User: What chemical problem does this site on a bacterial DUF4258 domain-containing protein pose?

Reply: Its strands expose aromatic and aliphatic side chains, bordered by arginine-rich loops, so a binder must cover a greasy patch while accommodating positive charge. Every structure and outcome here is a computer prediction, with nothing measured.

User: Here is the target: MARGGEYSIPDSVRDRRGHWIYLTWERWEHIFDEHPEVRDYKHHVFEAIRRGRRFQDSIRPDVYLYYQDRADLPRGNTTVVVVVRFGYNQDATENNFILTAYYVMRRRATSR

And the starting helical minibinder: MKKVKLSNELLFQAMIMINIVKFGEDKEDLEDYIEIFNGLDKDEQEFIIELIKDFIENKKKSKKEILEKYFPEEFEEWIKMY

Modelled complex:
Amino acid sequence: MARGGEYSIPDSVRDRRGHWIYLTWERWEHIFDEHPEVRDYKHHVFEAIRRGRRFQDSIRPDVYLYYQDRADLPRGNTTVVVVVRFGYNQDATENNFILTAYYVMRRRATSR
Amino acid sequence: MKKVKLSNELLFQAMIMINIVKFGEDKEDLEDYIEIFNGLDKDEQEFIIELIKDFIENKKKSKKEILEKYFPEEFEEWIKMY
């Protein structure tokens, strides 16, 4: 449902590997319910997918966690995390969507 | 390897480091590994070295099995975050 408009919030984003990943209203509502710290910062979620690094989940091989460090996160958090499920439709086209997102605090040495 | 205060933060950082060991190919991966490792205190560094060594040497165990051994409570919580 991505429609052109000056103030439309995008419902999909392309990652650094060229995959399209979308956010449903239902998954965004889940994020609000489980991780309310993210509620005003949907752009953090899309930017972490667009520019962030990722790693494969330890249990689910079709799930990846994208992450990006940011200086503007609340409550001392340093990193936005976005959990994405990769898959395919019956016609073999990609079907990749955001499961959830949250913030974490992690340490890095480069900020001396 | 005395007392390391385990946390979801350290687990998350360990997951990144293991993924880089398994799949890392470029300068950006190496830089991220180094930044994470150098941000840890001495006891945490020793803990992570033992974890990475176990992952590399223990070809019969998966990433999941290694992480559960070193982070038994944190890994269980992590699974529930989705």

The first step mutates the binder's last residue, Y82->Q. What happens?

Reply: It is predicted to bind far worse. Y82 hydrogen-bonds to target D57 and packs against D57 and V83, whereas the glutamine variant has no reliable placement. This design may depend on the ring to anchor its tail.

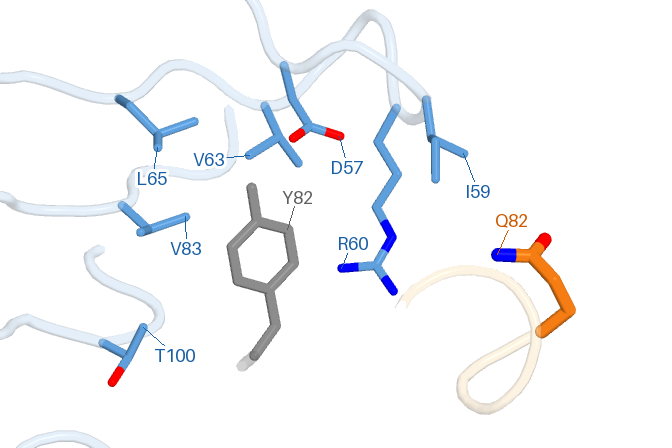
Y82->Q overlaid on the earlier pose near target D57 and V83, with the old side chain gray, the new orange and target residues blue. In every panel, a dashed line is a polar contact in that particular model; the text goes by what most predictions agree on, which may be fewer bonds.

User: What about L40->M, in the loop after helix 2?

Reply: Predicted affinity is higher, making this the incumbent. Leucine only grazes target R107, and methionine makes no lasting contact. Elsewhere, binder W78 gains a hydrogen bond to target D57, while binder F12 loses some packing. Any benefit seems indirect.

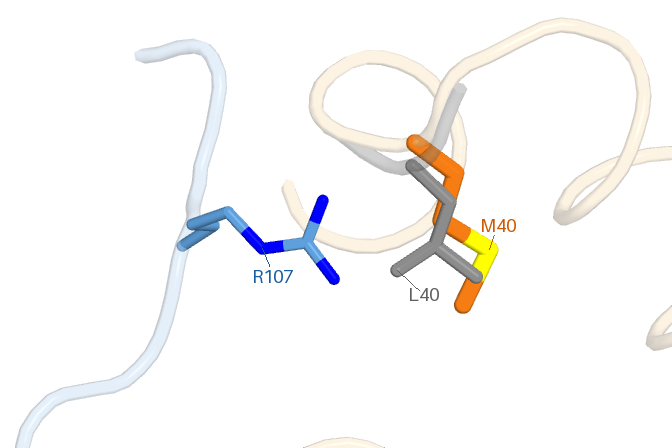
L40->M beside target R107.

User: And Y82->Q with M40 in place?

Reply: The calculation strongly disfavors it. Here the tyrosine rests against target R60, V63 and V83, and without it the model cannot settle on a binding mode.

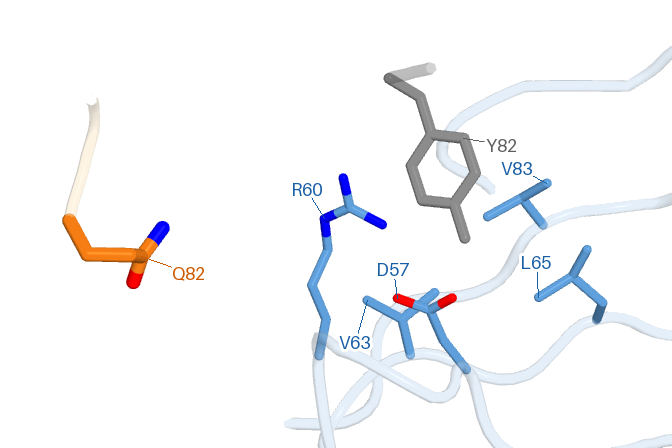
Y82->Q superimposed on the earlier pose near target R60, V63 and V83.

User: Suppose Y82->Q comes with G39->S in helix 2?

Reply: The pair comes out far behind in the prediction. G39 brushes target R107 through A109, but the variant's position is too uncertain to show what serine does. Y82->Q alone already brings a large predicted loss.

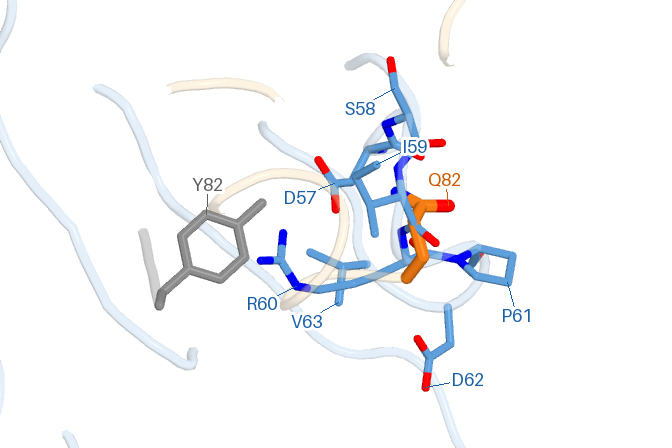
Y82->Q laid onto the earlier pose beside target D57 through V63.

User: How do D32->E and G39->S in helix 2 fare with M81->L in helix 5?

Reply: Predicted affinity is much lower. E32 keeps the aspartate's salt bridges to target R53 and R106, but loses the one to R108 and the hydrogen bond to Y67. S39 has no steady contact, and L81 packs against target Y102. The three effects cannot be separated here.

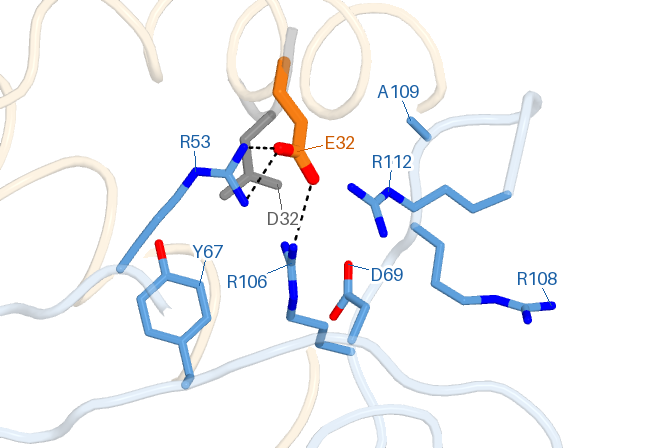
D32->E among target R53, Y67, R106 and R108.

User: What does Q13->N do in helix 1?

Reply: It is predicted to bind much worse. Glutamine lies against target R106 and hydrogen-bonds to both it and the R107 backbone, while asparagine hardly reaches R106. Being one methylene shorter probably leaves the amide too far from the loop.

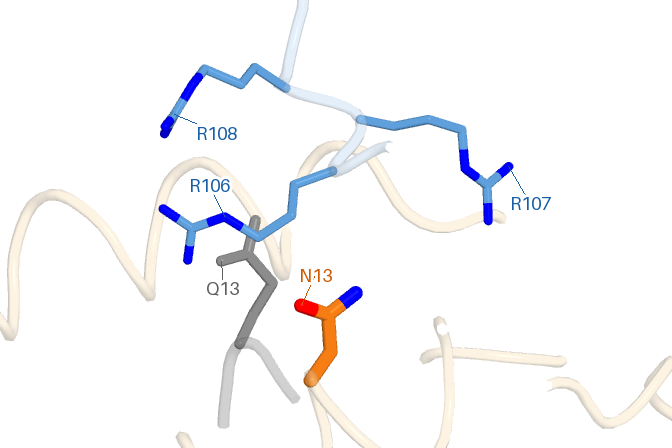
Q13->N beside target R106, R107 and R108.

User: And Q13->N with Y82->Q and, also in helix 1, N19->A?

Reply: This is heavily disfavored by the calculation, and no dependable complex emerges. Alanine lacks the amide with which N19 hydrogen-bonds to the target's R54 backbone, but its cost is unclear because the other mutations are each disfavored alone.

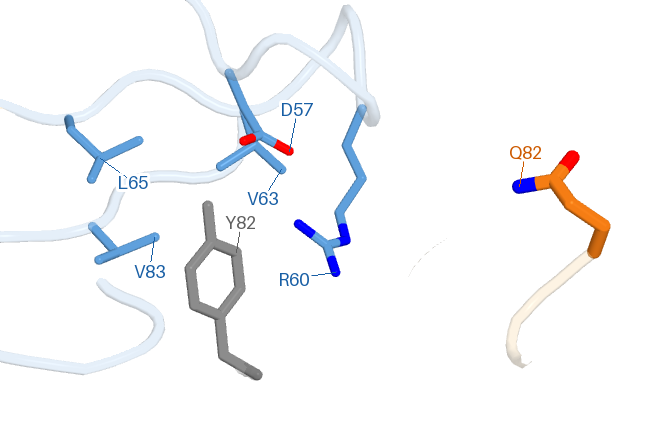
Y82->Q overlaid on the earlier pose near target D57, R60 and V83.

User: What about E44->D in helix 3, with F75->L and W78->N in helix 5?

Reply: Predicted affinity falls sharply. In the incumbent, E44 pairs with target R107, F75 covers S58 and I59, and W78 packs on I59 and L65. The variant has no convincing placement. Losing both aromatics may strip too much nonpolar surface, though no mutation is isolated.

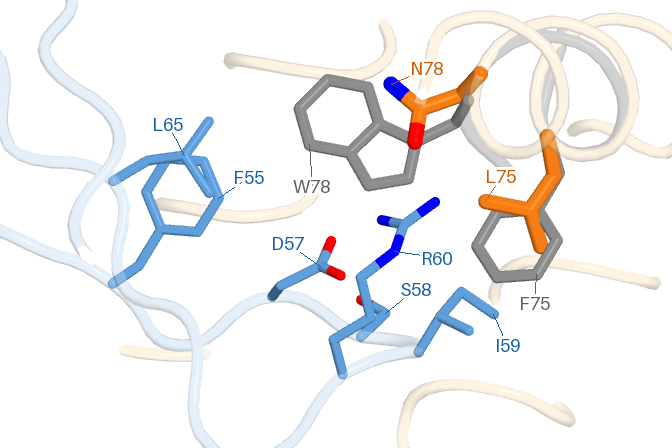
W78->N and F75->L laid onto the earlier pose near target S58, I59 and L65.

User: And W78->F alone?

Reply: It comes out well behind in the prediction, by a large margin. Phenylalanine is smaller and lacks the indole NH that can hydrogen-bond to target D57. Either difference could matter in this background, but the docking is too uncertain to tell.

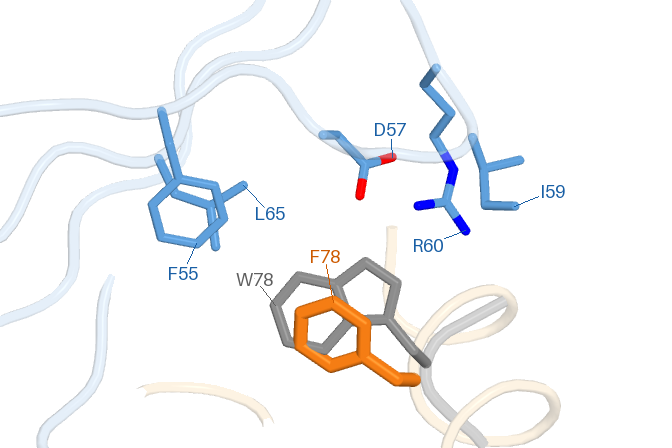
W78->F superimposed on the earlier pose near target D57, I59 and L65.

User: How does D32->E do by itself?

Reply: The calculation strongly disfavors it. The charge is unchanged, yet the links to target R108 and Y67 disappear, and binder Q13 loses its hold on target R106 and R107. In this setting, the longer acid may disturb the surrounding polar network.

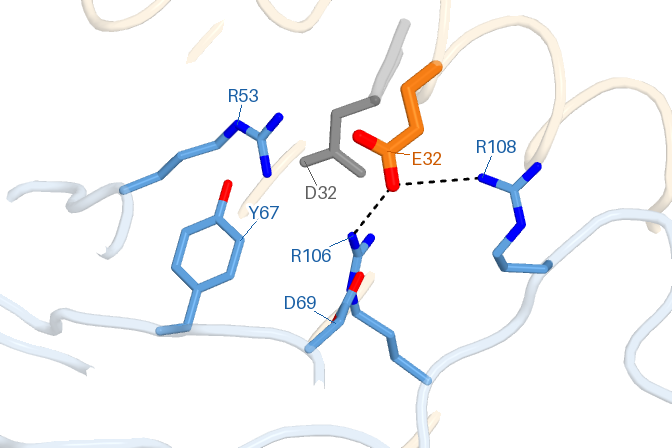
D32->E near target R53, Y67, D69 and R106.

User: What if helix 1 takes F12->V, Q13->E and M15->L?

Reply: That design is predicted to bind far worse and finds no trustworthy orientation. F12 ordinarily packs against target F55, V81 and R106, with M15 also on F55. Valine would cover less of that patch, and glutamate cannot donate Q13's hydrogen bond to the target backbone. Either could contribute.

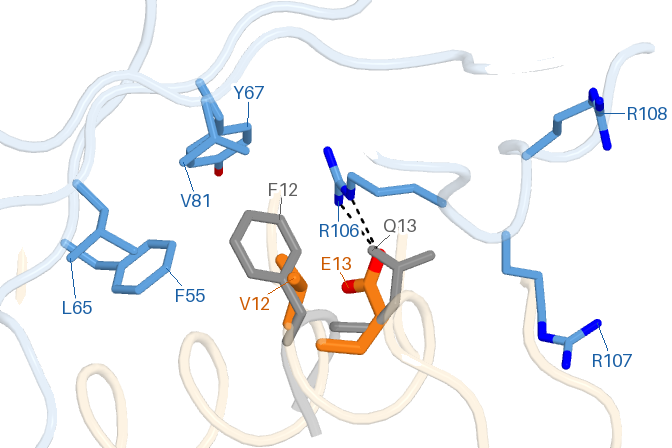
F12->V and Q13->E near target F55, V81, R106 and R107.

User: What about D32->E and W78->F together with I34->A in helix 2?

Reply: The combination is favored by the calculation and becomes the incumbent. E32 now keeps the Y67 hydrogen bond and salt bridges to target R106 and R108, while packing against R53 and Y67. F78 retains contact with target L65, and binder F12 regains target Y67 and V104. Neither I34 nor A34 steadily touches the target. Alanine might let the helices settle differently, accommodating two mutations disfavored singly, but its contribution is not isolated.

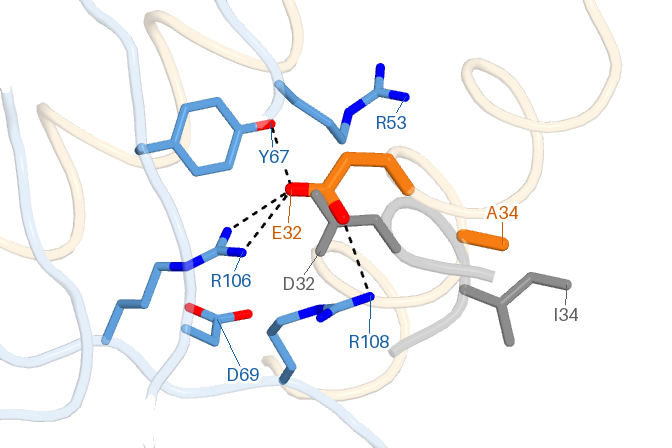
D32->E and I34->A, shown with target R53, Y67, R106 and R108.

User: On that design, how does Y82->Q fare with E73->K in helix 5?

Reply: Predicted affinity is higher, so both mutations carry forward. Q82 trades the tyrosine's contacts, including target D57, R60 and V83, for a hydrogen bond to Y102. Position 73 makes no stable contact either way. The lysine or the previous step's changes may make glutamine acceptable; the contacts do not say which.

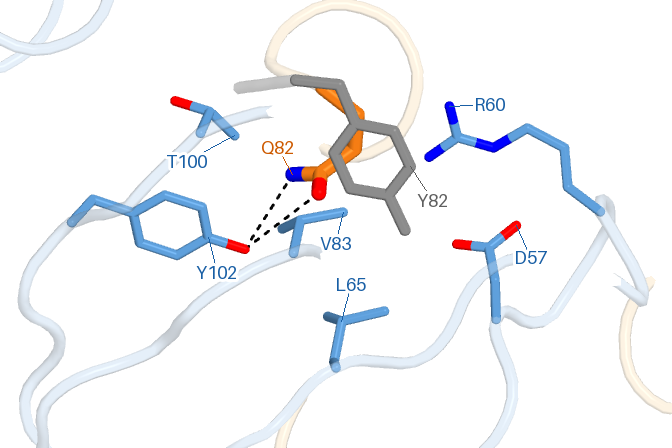
Y82->Q among target D57, R60, V83 and Y102.

User: And D29->Y with E35->Q, both in helix 2?

Reply: They come out behind in the prediction. Y29 replaces a salt bridge to target R53 with packing on R16 and R53 and a hydrogen bond to R16. Q35 loses the backbone hydrogen bond to target A109. Removing two acids beside so many arginines plausibly costs electrostatic attraction.

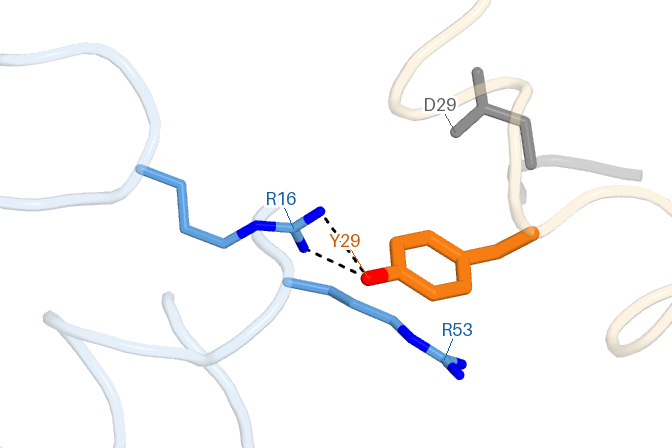
D29->Y beside target R16 and R53.

User: What follows from K63->A in helix 4 with Q82->R?

Reply: Predicted affinity is far lower, with no well-defined complex. K63 hydrogen-bonds to target Q56 and the D57 backbone, which alanine's side chain cannot do. Arginine at 82 also adds positive charge near target R60. Either might be responsible.

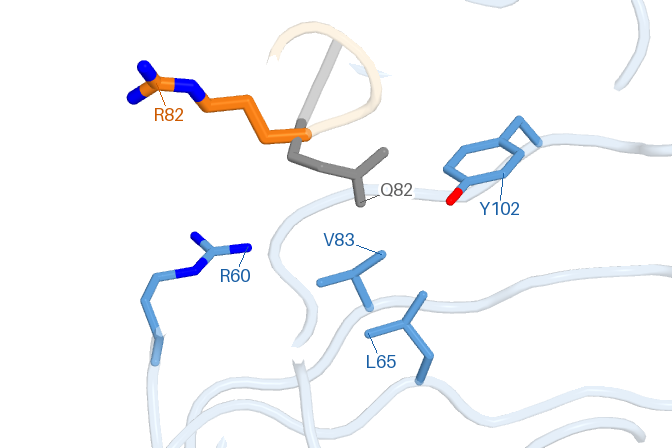
Q82->R overlaid on the earlier pose near target R60, V83 and Y102.

User: How about M15->D with K63->E?

Reply: The pair is predicted to bind much worse, and its placement is unresolved. Aspartate would put charge where methionine covers target F55, while glutamate would replace a hydrogen-bond donor with an acid near target D57. Both seem poorly matched, though neither is tested alone.

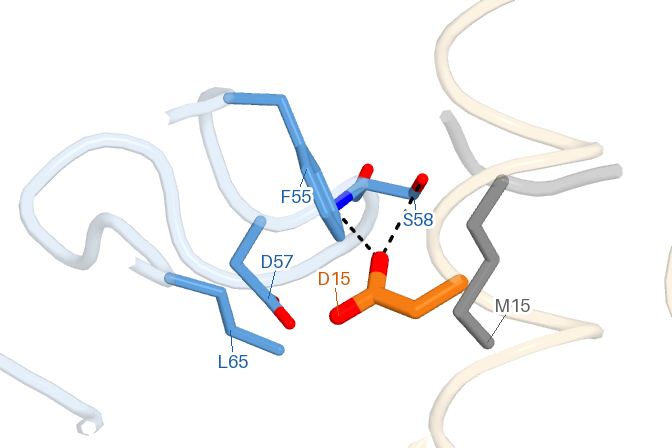
M15->D laid onto the earlier pose near target F55 and L65.

User: Which design is best overall?

Reply: The one carrying D32->E, I34->A, L40->M, E73->K, W78->F and Y82->Q, which is predicted to bind far better than the start, with a confidently modelled interface.

Its sequence is: MKKVKLSNELLFQAMIMINIVKFGEDKEDLEEYAEIFNGMDKDEQEFIIELIKDFIENKKKSKKEILEKYFPKEFEEFIKMQ

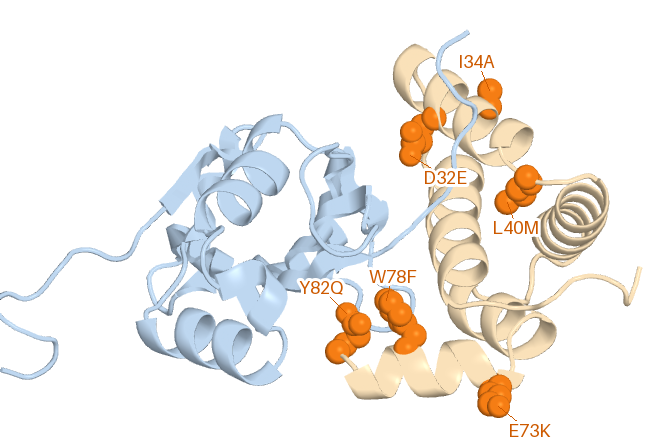
The final complex, target pale blue and binder pale orange, with side chains that differ from the start as orange spheres.

User: So what does this target want from a binder?

Reply: The predictions favor nonpolar side chains at binder positions 12, 15 and 16 over target F55 and its neighbors, and aromatics at 75 and 78 against target I59 and L65. Around them, they favor glutamine at 13 reaching target R106 and R107, acids at 28, 29 and 32 facing the arginines, and lysine at 63 beside target Q56 and D57. Only some of these positions are tested singly.

They disfavor shortening Q13 and, in combined mutations, shrinking or charging the nonpolar face, removing helix 2 acids or replacing K63. At binder positions 32, 78 and 82, the preferred side chain depends on the rest of the design, so avoid judging those mutations in isolation.